Scientist: The target is the Bet v I/Major latex protein domain-containing protein from Papaver: MAAENGVVTITDEVPCLVDPARMFRAIFIDNHTLIPQIMPHAVNTVDLHSVDGGVGNVKHVTGVEGASMGDMKLKMDEIDMENLTCKYTVSDCNAYGDMVDFLVSECKFVASAGDESVINFQVTNNFYPKGDAKMDEAEIKAGREKAMEIFDFVHDYLAANPDVCA

The starting minibinder is: MSLEQEFRNLGLAMAVAIRIARRRGRDDLARELSEALERFERRIRAAAADGADPDEVRSLIDDMRDYFRRFMINEVDPDGSFWFPLF

The two are predicted to dock like this:
């Protein structure tokens, strides 16, 4: 983990045992309809300013009151459907309080270093501080562990329901 | 989305949560969720079979969703920890 000009970079990896194309579609393409229905404990709504969720689209996520997620805006900067990679910027995130101005996420599916037959979902987040705010790396890392629970839930949902995002 | 599809999705999501609870050694939570899922499914199917109007069926599905939401908040994020976005 490297910090430069206050920027904190964290990379997370988790195994993906379902078809990566299905997982990519569920999390990044169809998320505005799927996630509020299957995770009402975390997300109230995902409002989309275009019907296809493509590059340049801004999604407004409204979190469930009482849950720590809060509200945020997500702008899809890059989407590569062939390689199943994307880049997006999260801003106006209430959950970060006064610490984080915005973050940039880069997501991809990579072969595991220990077993190339195992595919991992990899996300690298760069957290940019508000002004001179002190970045609490331990708090950010703990928050990332909770955020990866969304991946696990969706992953298990797709595994149990093979015709979703097929 | 139809009421039938909303009901199906919610039931499947609760079933996933039940499996996760068991995997984490929380058979107590898995049992509680299973009993709730069974009760809601029975009530909603009975109402539909008795010809309840769609608004009554929707109210029952909303009750199911509210229950699931509150239960998961109490067990997933009881301390108000951060949830950073993945999507």
């Amino acid at each position: 983990m490297a910090a430069e000009n206050g920027v904190v970079t964290i990379t997370d990896e988790v195994p993906c045992l379902v078809d990566p194309a299905r997982m990519f579609r569920a999390i990044f393409i169809d998320n505005h309809t799927l996630i509020p229905q299957i995770m009402p404990h975390a997300v109230n709504t995902v409002d989309l300013h275009s019907v296809d969720g493509g590059v340049g689209n801004v999604k407004h996520v409204t979190g469930v009151e009482g849950a720590s997620m809060g509200d945020m805006k997500l702008k899809m900067d890059e989407i590569d459907m062939e390689n199943l990679t994307c880049k997006y910027t999260v801003s106006d995130c209430n959950a970060y309080g006064d610490m984080v101005d915005f973050l940039v996420s880069e997501c991809k599916f990579v072969a595991s270093a220990g077993d190339e037959s195992v595919i991992n979902f990899q996300v690298t987040n760069n957290f940019y501080p508000k002004g001179d705010a002190k970045m609490d790396e331990a708090e950010i890392k703990a928050g990332r562990e909770k955020a990866m629970e969304i991946f696990d839930f969706v992953h298990d949902y797709l595994a149990a329901n093979p015709d979703v995002c097929a | 989305m139809s009421l039938e599809q909303e009901f199906r999705n919610l039931g499947l999501a609760m079933a996933v949560a039940i499996r996760i609870a068991r995997r984490r050694g929380r058979d107590d939570l898995a049992r509680e969720l299973s009993e709730a899922l069974e009760r809601f499914e029975r009530r909603i199917r009975a109402a539909a079979a008795d010809g309840a109007d769609p608004d009554e069926v929707r109210s029952l599905i909303d009750d199911m969703r509210d229950y699931f939401r509150r239960f998961m908040i109490n067990e997933v994020d009881p301390d108000g920890s951060f949830w950073f976005p993945l999507f």

Colleague: All structures and changes in binding here are computed, not measured.

Scientist: Is the binder's Phe87Val variant better, worse or the same?

Colleague: About the same in predicted binding, so the starting design stays as the template. The terminal phenylalanine rests against target Ile27 and Ile150, whereas valine only grazes other target residues, including Tyr88 and Val90.

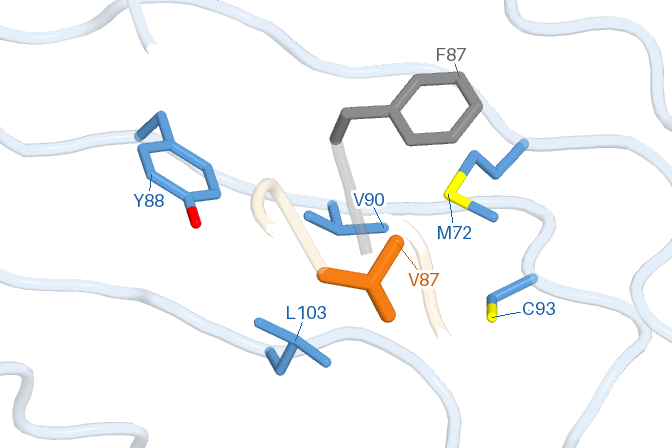
Phe87Val near target Tyr88 and Val90, with the old binder overlaid on the new pose, the old side chain gray, the new orange and target residues blue. Dashes in these pictures mark polar contacts in a single prediction; some don't hold up in repeat predictions, and the text doesn't count them.

Scientist: Would you expect Arg65Leu, in helix 3, to destabilise the complex?

Colleague: No, the complex is predicted to be much more stable, and this becomes the template. Both side chains meet target Pro40, but leucine plausibly suits that nonpolar ring better. Binder Arg19 and Arg23 also gain salt bridges to target Asp156 and Asp152, respectively.

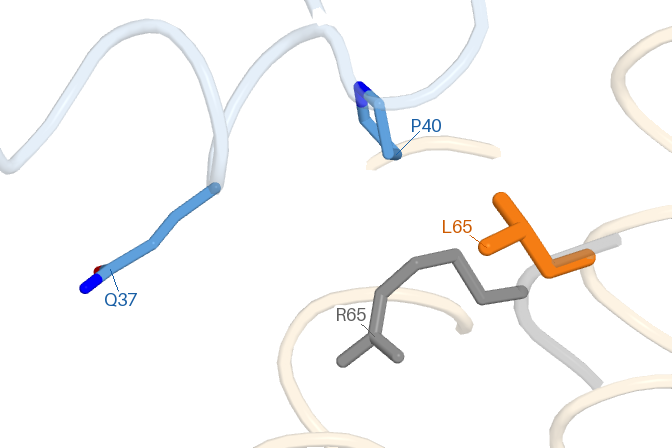
Arg65Leu beside target Gln37 and Pro40.

Scientist: Would Trp83Phe, in the tail loop, improve our hit?

Colleague: No, it is a predicted lateral change, and is not kept. Tryptophan skims target Ala95, Tyr96 and Gly143. Phenylalanine settles against target Met69, Lys146 and Ile150, but the closer packing brings no evident benefit.

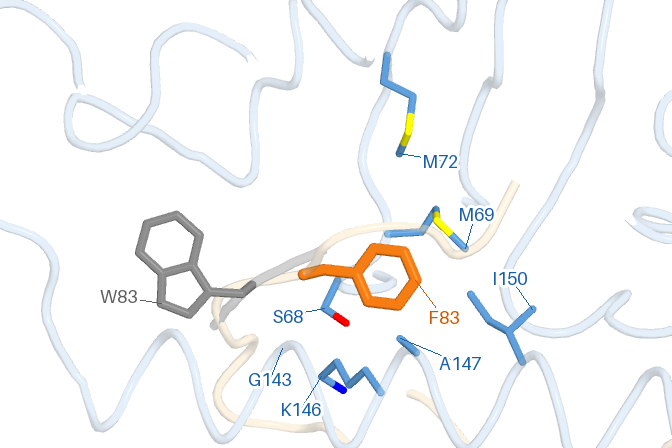
Trp83Phe with target Met69, Lys146 and Ile150.

Scientist: Does Ala17Val, in helix 1, leave binding unchanged?

Colleague: No, predicted binding goes down. Alanine fits against target Phe153, while valine only brushes it and target His41. The branched side chain may shift the helix, since binder Ala13 also loses target Pro40.

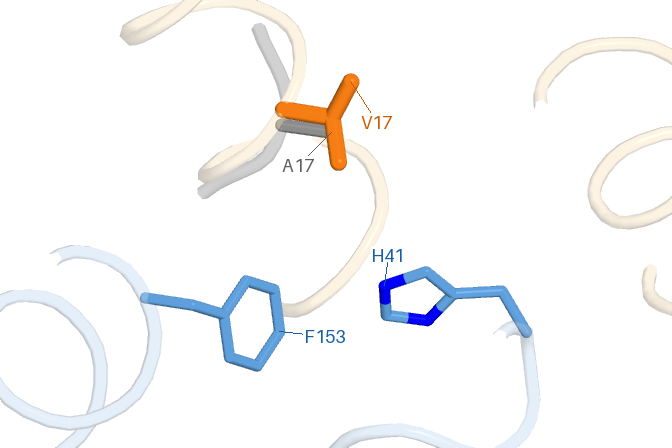
Ala17Val near target His41 and Phe153.

Scientist: How does Leu10Trp compare with the template?

Colleague: It is predicted to be far worse. This helix 1 leucine lightly touches target Pro40. With tryptophan, the binder cannot be placed reliably, so excess bulk is only a possible explanation.

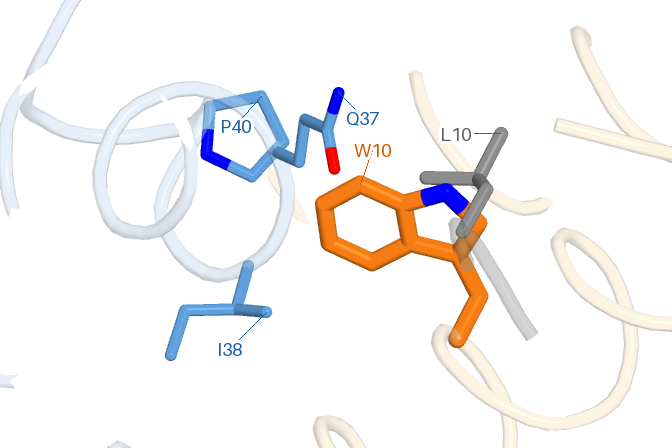
Leu10Trp with target Gln37, Ile38 and Pro40.

Scientist: Would Phe87Val destabilise the complex now that the template carries Leu65?

Colleague: No, modelled stability stays about the same, and Phe87 remains. Valine gives up packing with target Ile35, Val61, Leu74 and Ile150 but keeps the backbone hydrogen bond to target Tyr88. The ring appears dispensable.

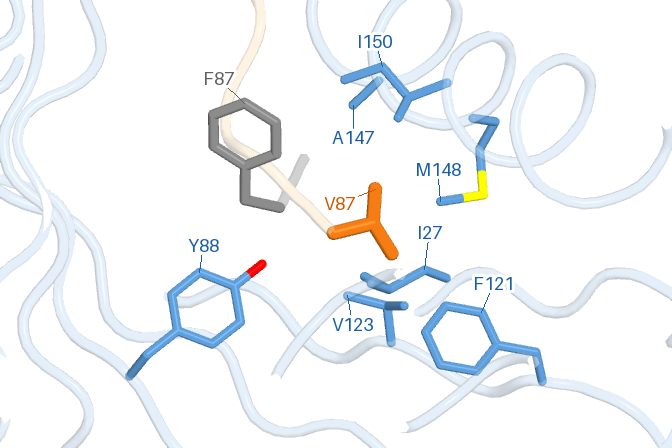
Phe87Val with target Ile27, Tyr88 and Ile150.

Scientist: Would switching to Ile73Tyr, in helix 3, be an improvement?

Colleague: No, the prediction is a large setback. Both residues lie against target Gly66 and Ala67, so the contacts do not explain the loss.

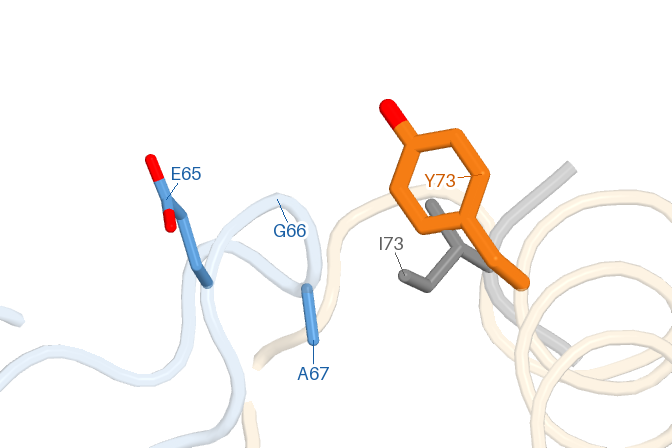
Ile73Tyr beside target Glu65, Gly66 and Ala67.

Scientist: Does Leu86Met, in the tail, leave binding unchanged?

Colleague: Yes, predicted binding is essentially unchanged, so leucine stays. It contacts target Phe121 and Val123. Methionine, also hydrophobic, meets target Phe121, Met148 and Phe151 and makes a backbone hydrogen bond to Tyr88, while binder Phe87 loses target Leu74.

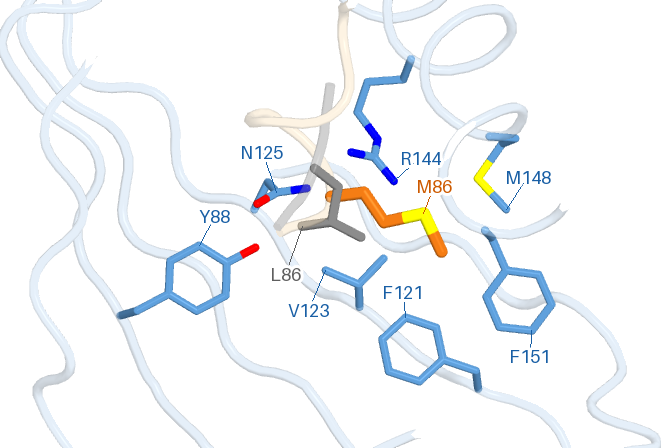
Leu86Met among target Tyr88, Phe121, Met148 and Phe151.

Scientist: Is the next step, Leu65Tyr, better, worse or the same?

Colleague: Far worse, by prediction. Leucine sits against target Pro40, but the tyrosine variant has no dependable placement. That patch may favor a compact aliphatic group over a large aromatic one.

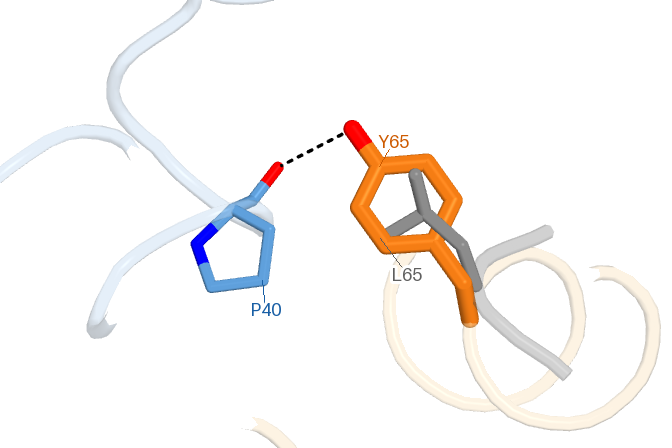
Leu65Tyr with target Pro40.

Scientist: Would you expect Trp83Lys to destabilise the complex?

Colleague: No, a large stabilisation is expected, and it joins Leu65 in the template. Tryptophan's glancing contacts give way to a salt bridge with target Glu139, a charge pairing that phenylalanine cannot offer either. Nearby, binder Phe82 gains target Met39 and Ile150, and binder Phe84 adds a backbone hydrogen bond to target Arg144, although binder Asp77 loses its bridge to target Lys146.

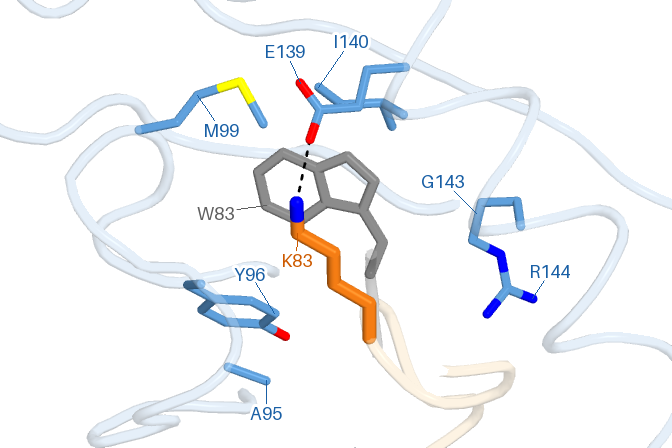
Trp83Lys with target Tyr96, Glu139 and Arg144.

Scientist: Would Lys83Gln improve our hit?

Colleague: No, it is a predicted setback. Neutral glutamine loses the bridge to target Glu139 and lies against target Ser68. Helix 1 contacts also shift, but the comparison suggests that this position needs positive charge rather than polarity alone.

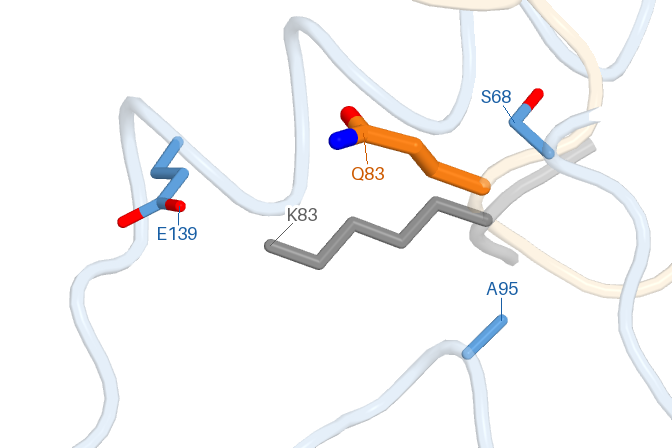
Lys83Gln with target Ser68, Ala95 and Glu139.

Scientist: Does Ser81Thr, in the tail, leave binding unchanged?

Colleague: Yes, computed binding is about level, and serine stays. Serine leans on target Lys146, which the branched threonine only grazes. Binder Phe84 loses its hydrogen bond to target Arg144, suggesting that bond is not essential.

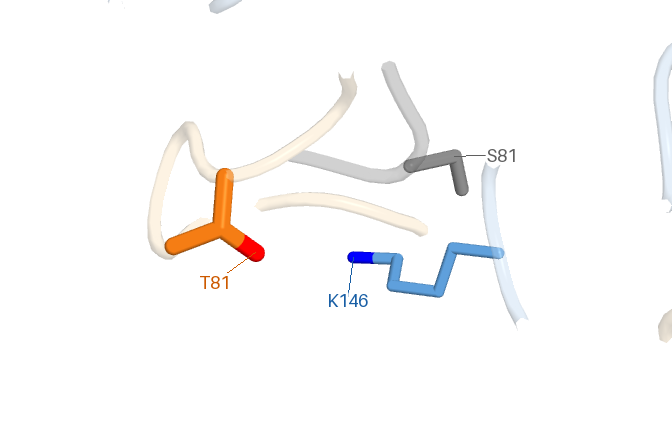
Ser81Thr near target Lys146, with the old binder overlaid on the new pose.

Scientist: Is Pro54Asp, in helix 3, better or worse?

Colleague: Neither, in the prediction, so it is not carried forward. Both proline and aspartate lack any stable contact with the target, which probably explains the tolerance.

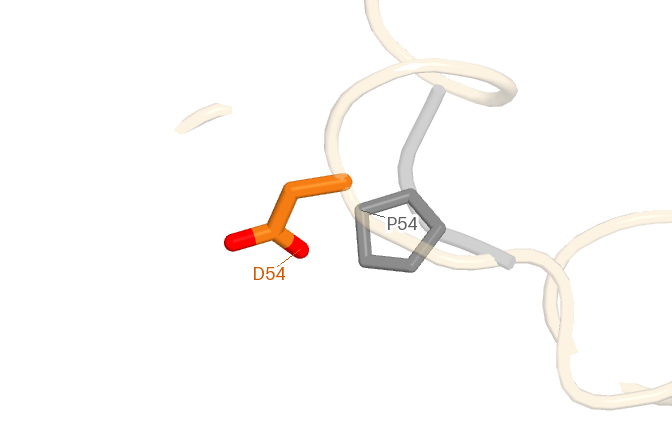
Pro54Asp, with no target residue close enough to draw.

Scientist: Would Met1Ser destabilise the complex?

Colleague: No, expected stability is about the same, and the template stands. The N-terminal methionine touches target Gln37, while serine finds no lasting partner, so that contact seems to matter little.

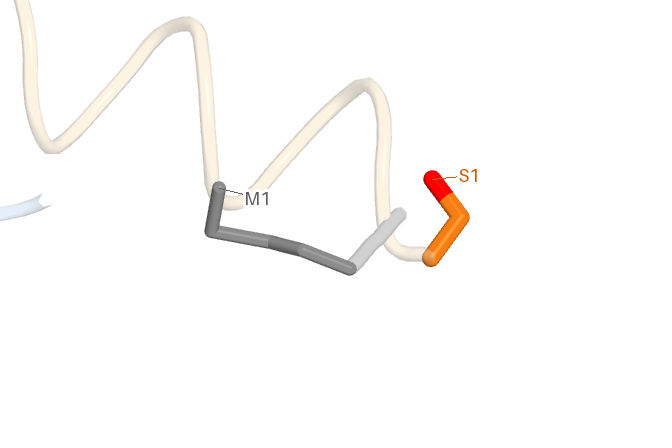
Met1Ser, with the old binder overlaid on the new pose and no target residue near enough to show.

Scientist: Would the Arg19Asn substitution, in helix 1, be an improvement?

Colleague: No, a major setback is predicted. Arginine forms a salt bridge with target Asp156, whereas the shorter, neutral asparagine holds no steady contact. Binder Arg23 picks up a bridge to that aspartate, apparently without making up the loss.

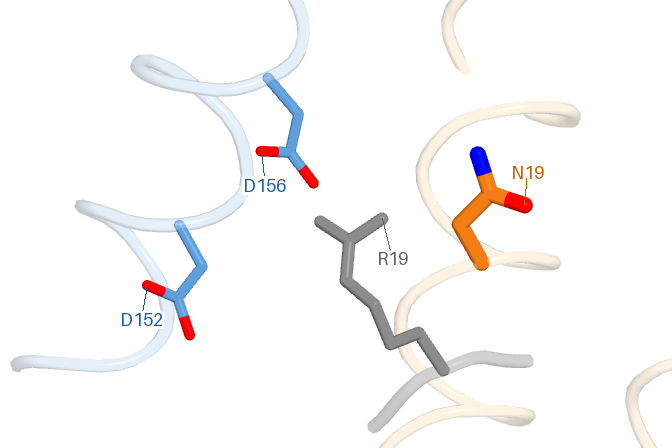
Arg19Asn with target Asp152 and Asp156.

Scientist: Does Arg69Met, in helix 3, leave binding unchanged?

Colleague: No, predicted binding falls sharply. Arginine hydrogen-bonds to the target's Pro40 backbone and Asn44, and lies along its His41 and Val64. Methionine retains only the His41 contact. It cannot donate those hydrogen bonds, which likely accounts for much of the drop.

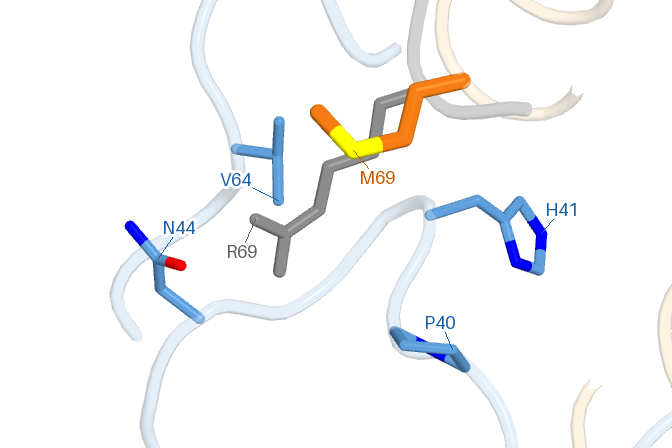
Arg69Met with target Pro40, His41, Asn44 and Val64.

Scientist: How does Leu86Ala compare with the template?

Colleague: Predicted binding is about the same, so leucine remains. Leucine nestles among target Phe121, Val123 and Phe151, with a backbone hydrogen bond to Tyr88. Alanine touches target Leu103 instead. The contacts do not explain why that exchange costs so little.

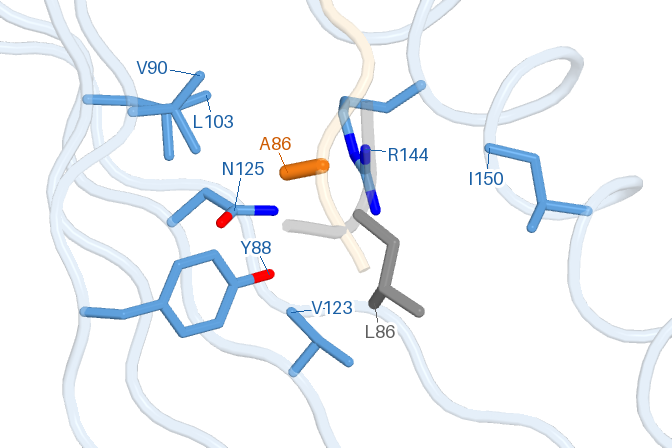
Leu86Ala with target Tyr88, Leu103 and Val123.

Scientist: Would you expect Arg19Asp to destabilise the complex?

Colleague: Yes, strong destabilisation is predicted. The bridge to target Asp156 disappears, and the new aspartate has no stable partner. Charge repulsion may contribute, but neutral asparagine also fares badly, so losing arginine is the likelier shared cause.

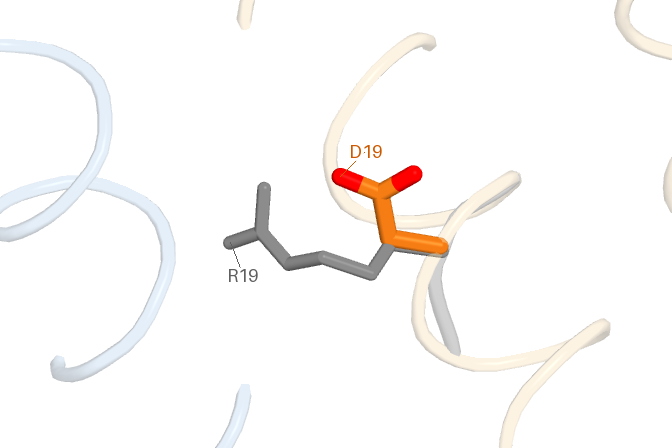
Arg19Asp, with the old binder overlaid on the new pose and no target residue within drawing range.

Scientist: Which design is best overall?

Colleague: Arg65Leu + Trp83Lys, predicted to bind far better than the start: MSLEQEFRNLGLAMAVAIRIARRRGRDDLARELSEALERFERRIRAAAADGADPDEVRSLIDDMLDYFRRFMINEVDPDGSFKFPLF

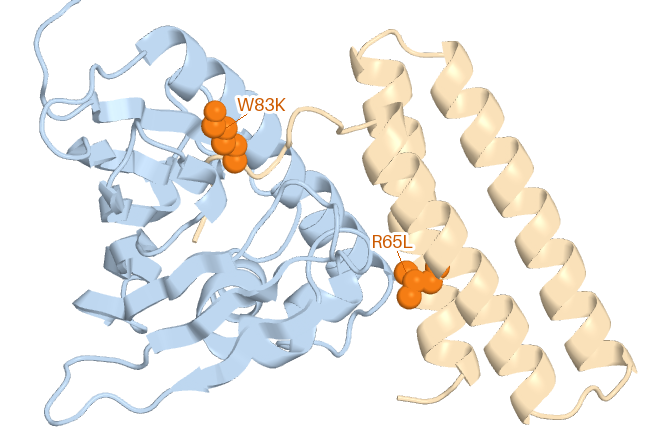
The final complex, with the target pale blue, the binder pale orange and the Arg65Leu + Trp83Lys side chains as orange spheres.

Scientist: What does this target want from a binder?

Colleague: The predictions favor long, positive side chains facing its acidic residues: binder Arg19 at target Asp156, and binder Lys83 at target Glu139. Around target Pro40, they favor aliphatic packing from binder Leu65 and hydrogen bonds from binder Arg69. Against target Phe153, a small alanine suits binder position 17.

In the modelled tail, binder Phe82 and Phe84 make hydrophobic contacts, though no substitution tests them. Binder positions 86 and 87 each accept a smaller hydrophobic residue despite their close packing, and the changes at 1, 54 and 81 make little difference.

The predictions argue against removing the binder's positive charge at 19 or 83, losing its hydrogen-bond donors at 69, enlarging 17 to valine, or placing bulky aromatics at 10, 65 or 73.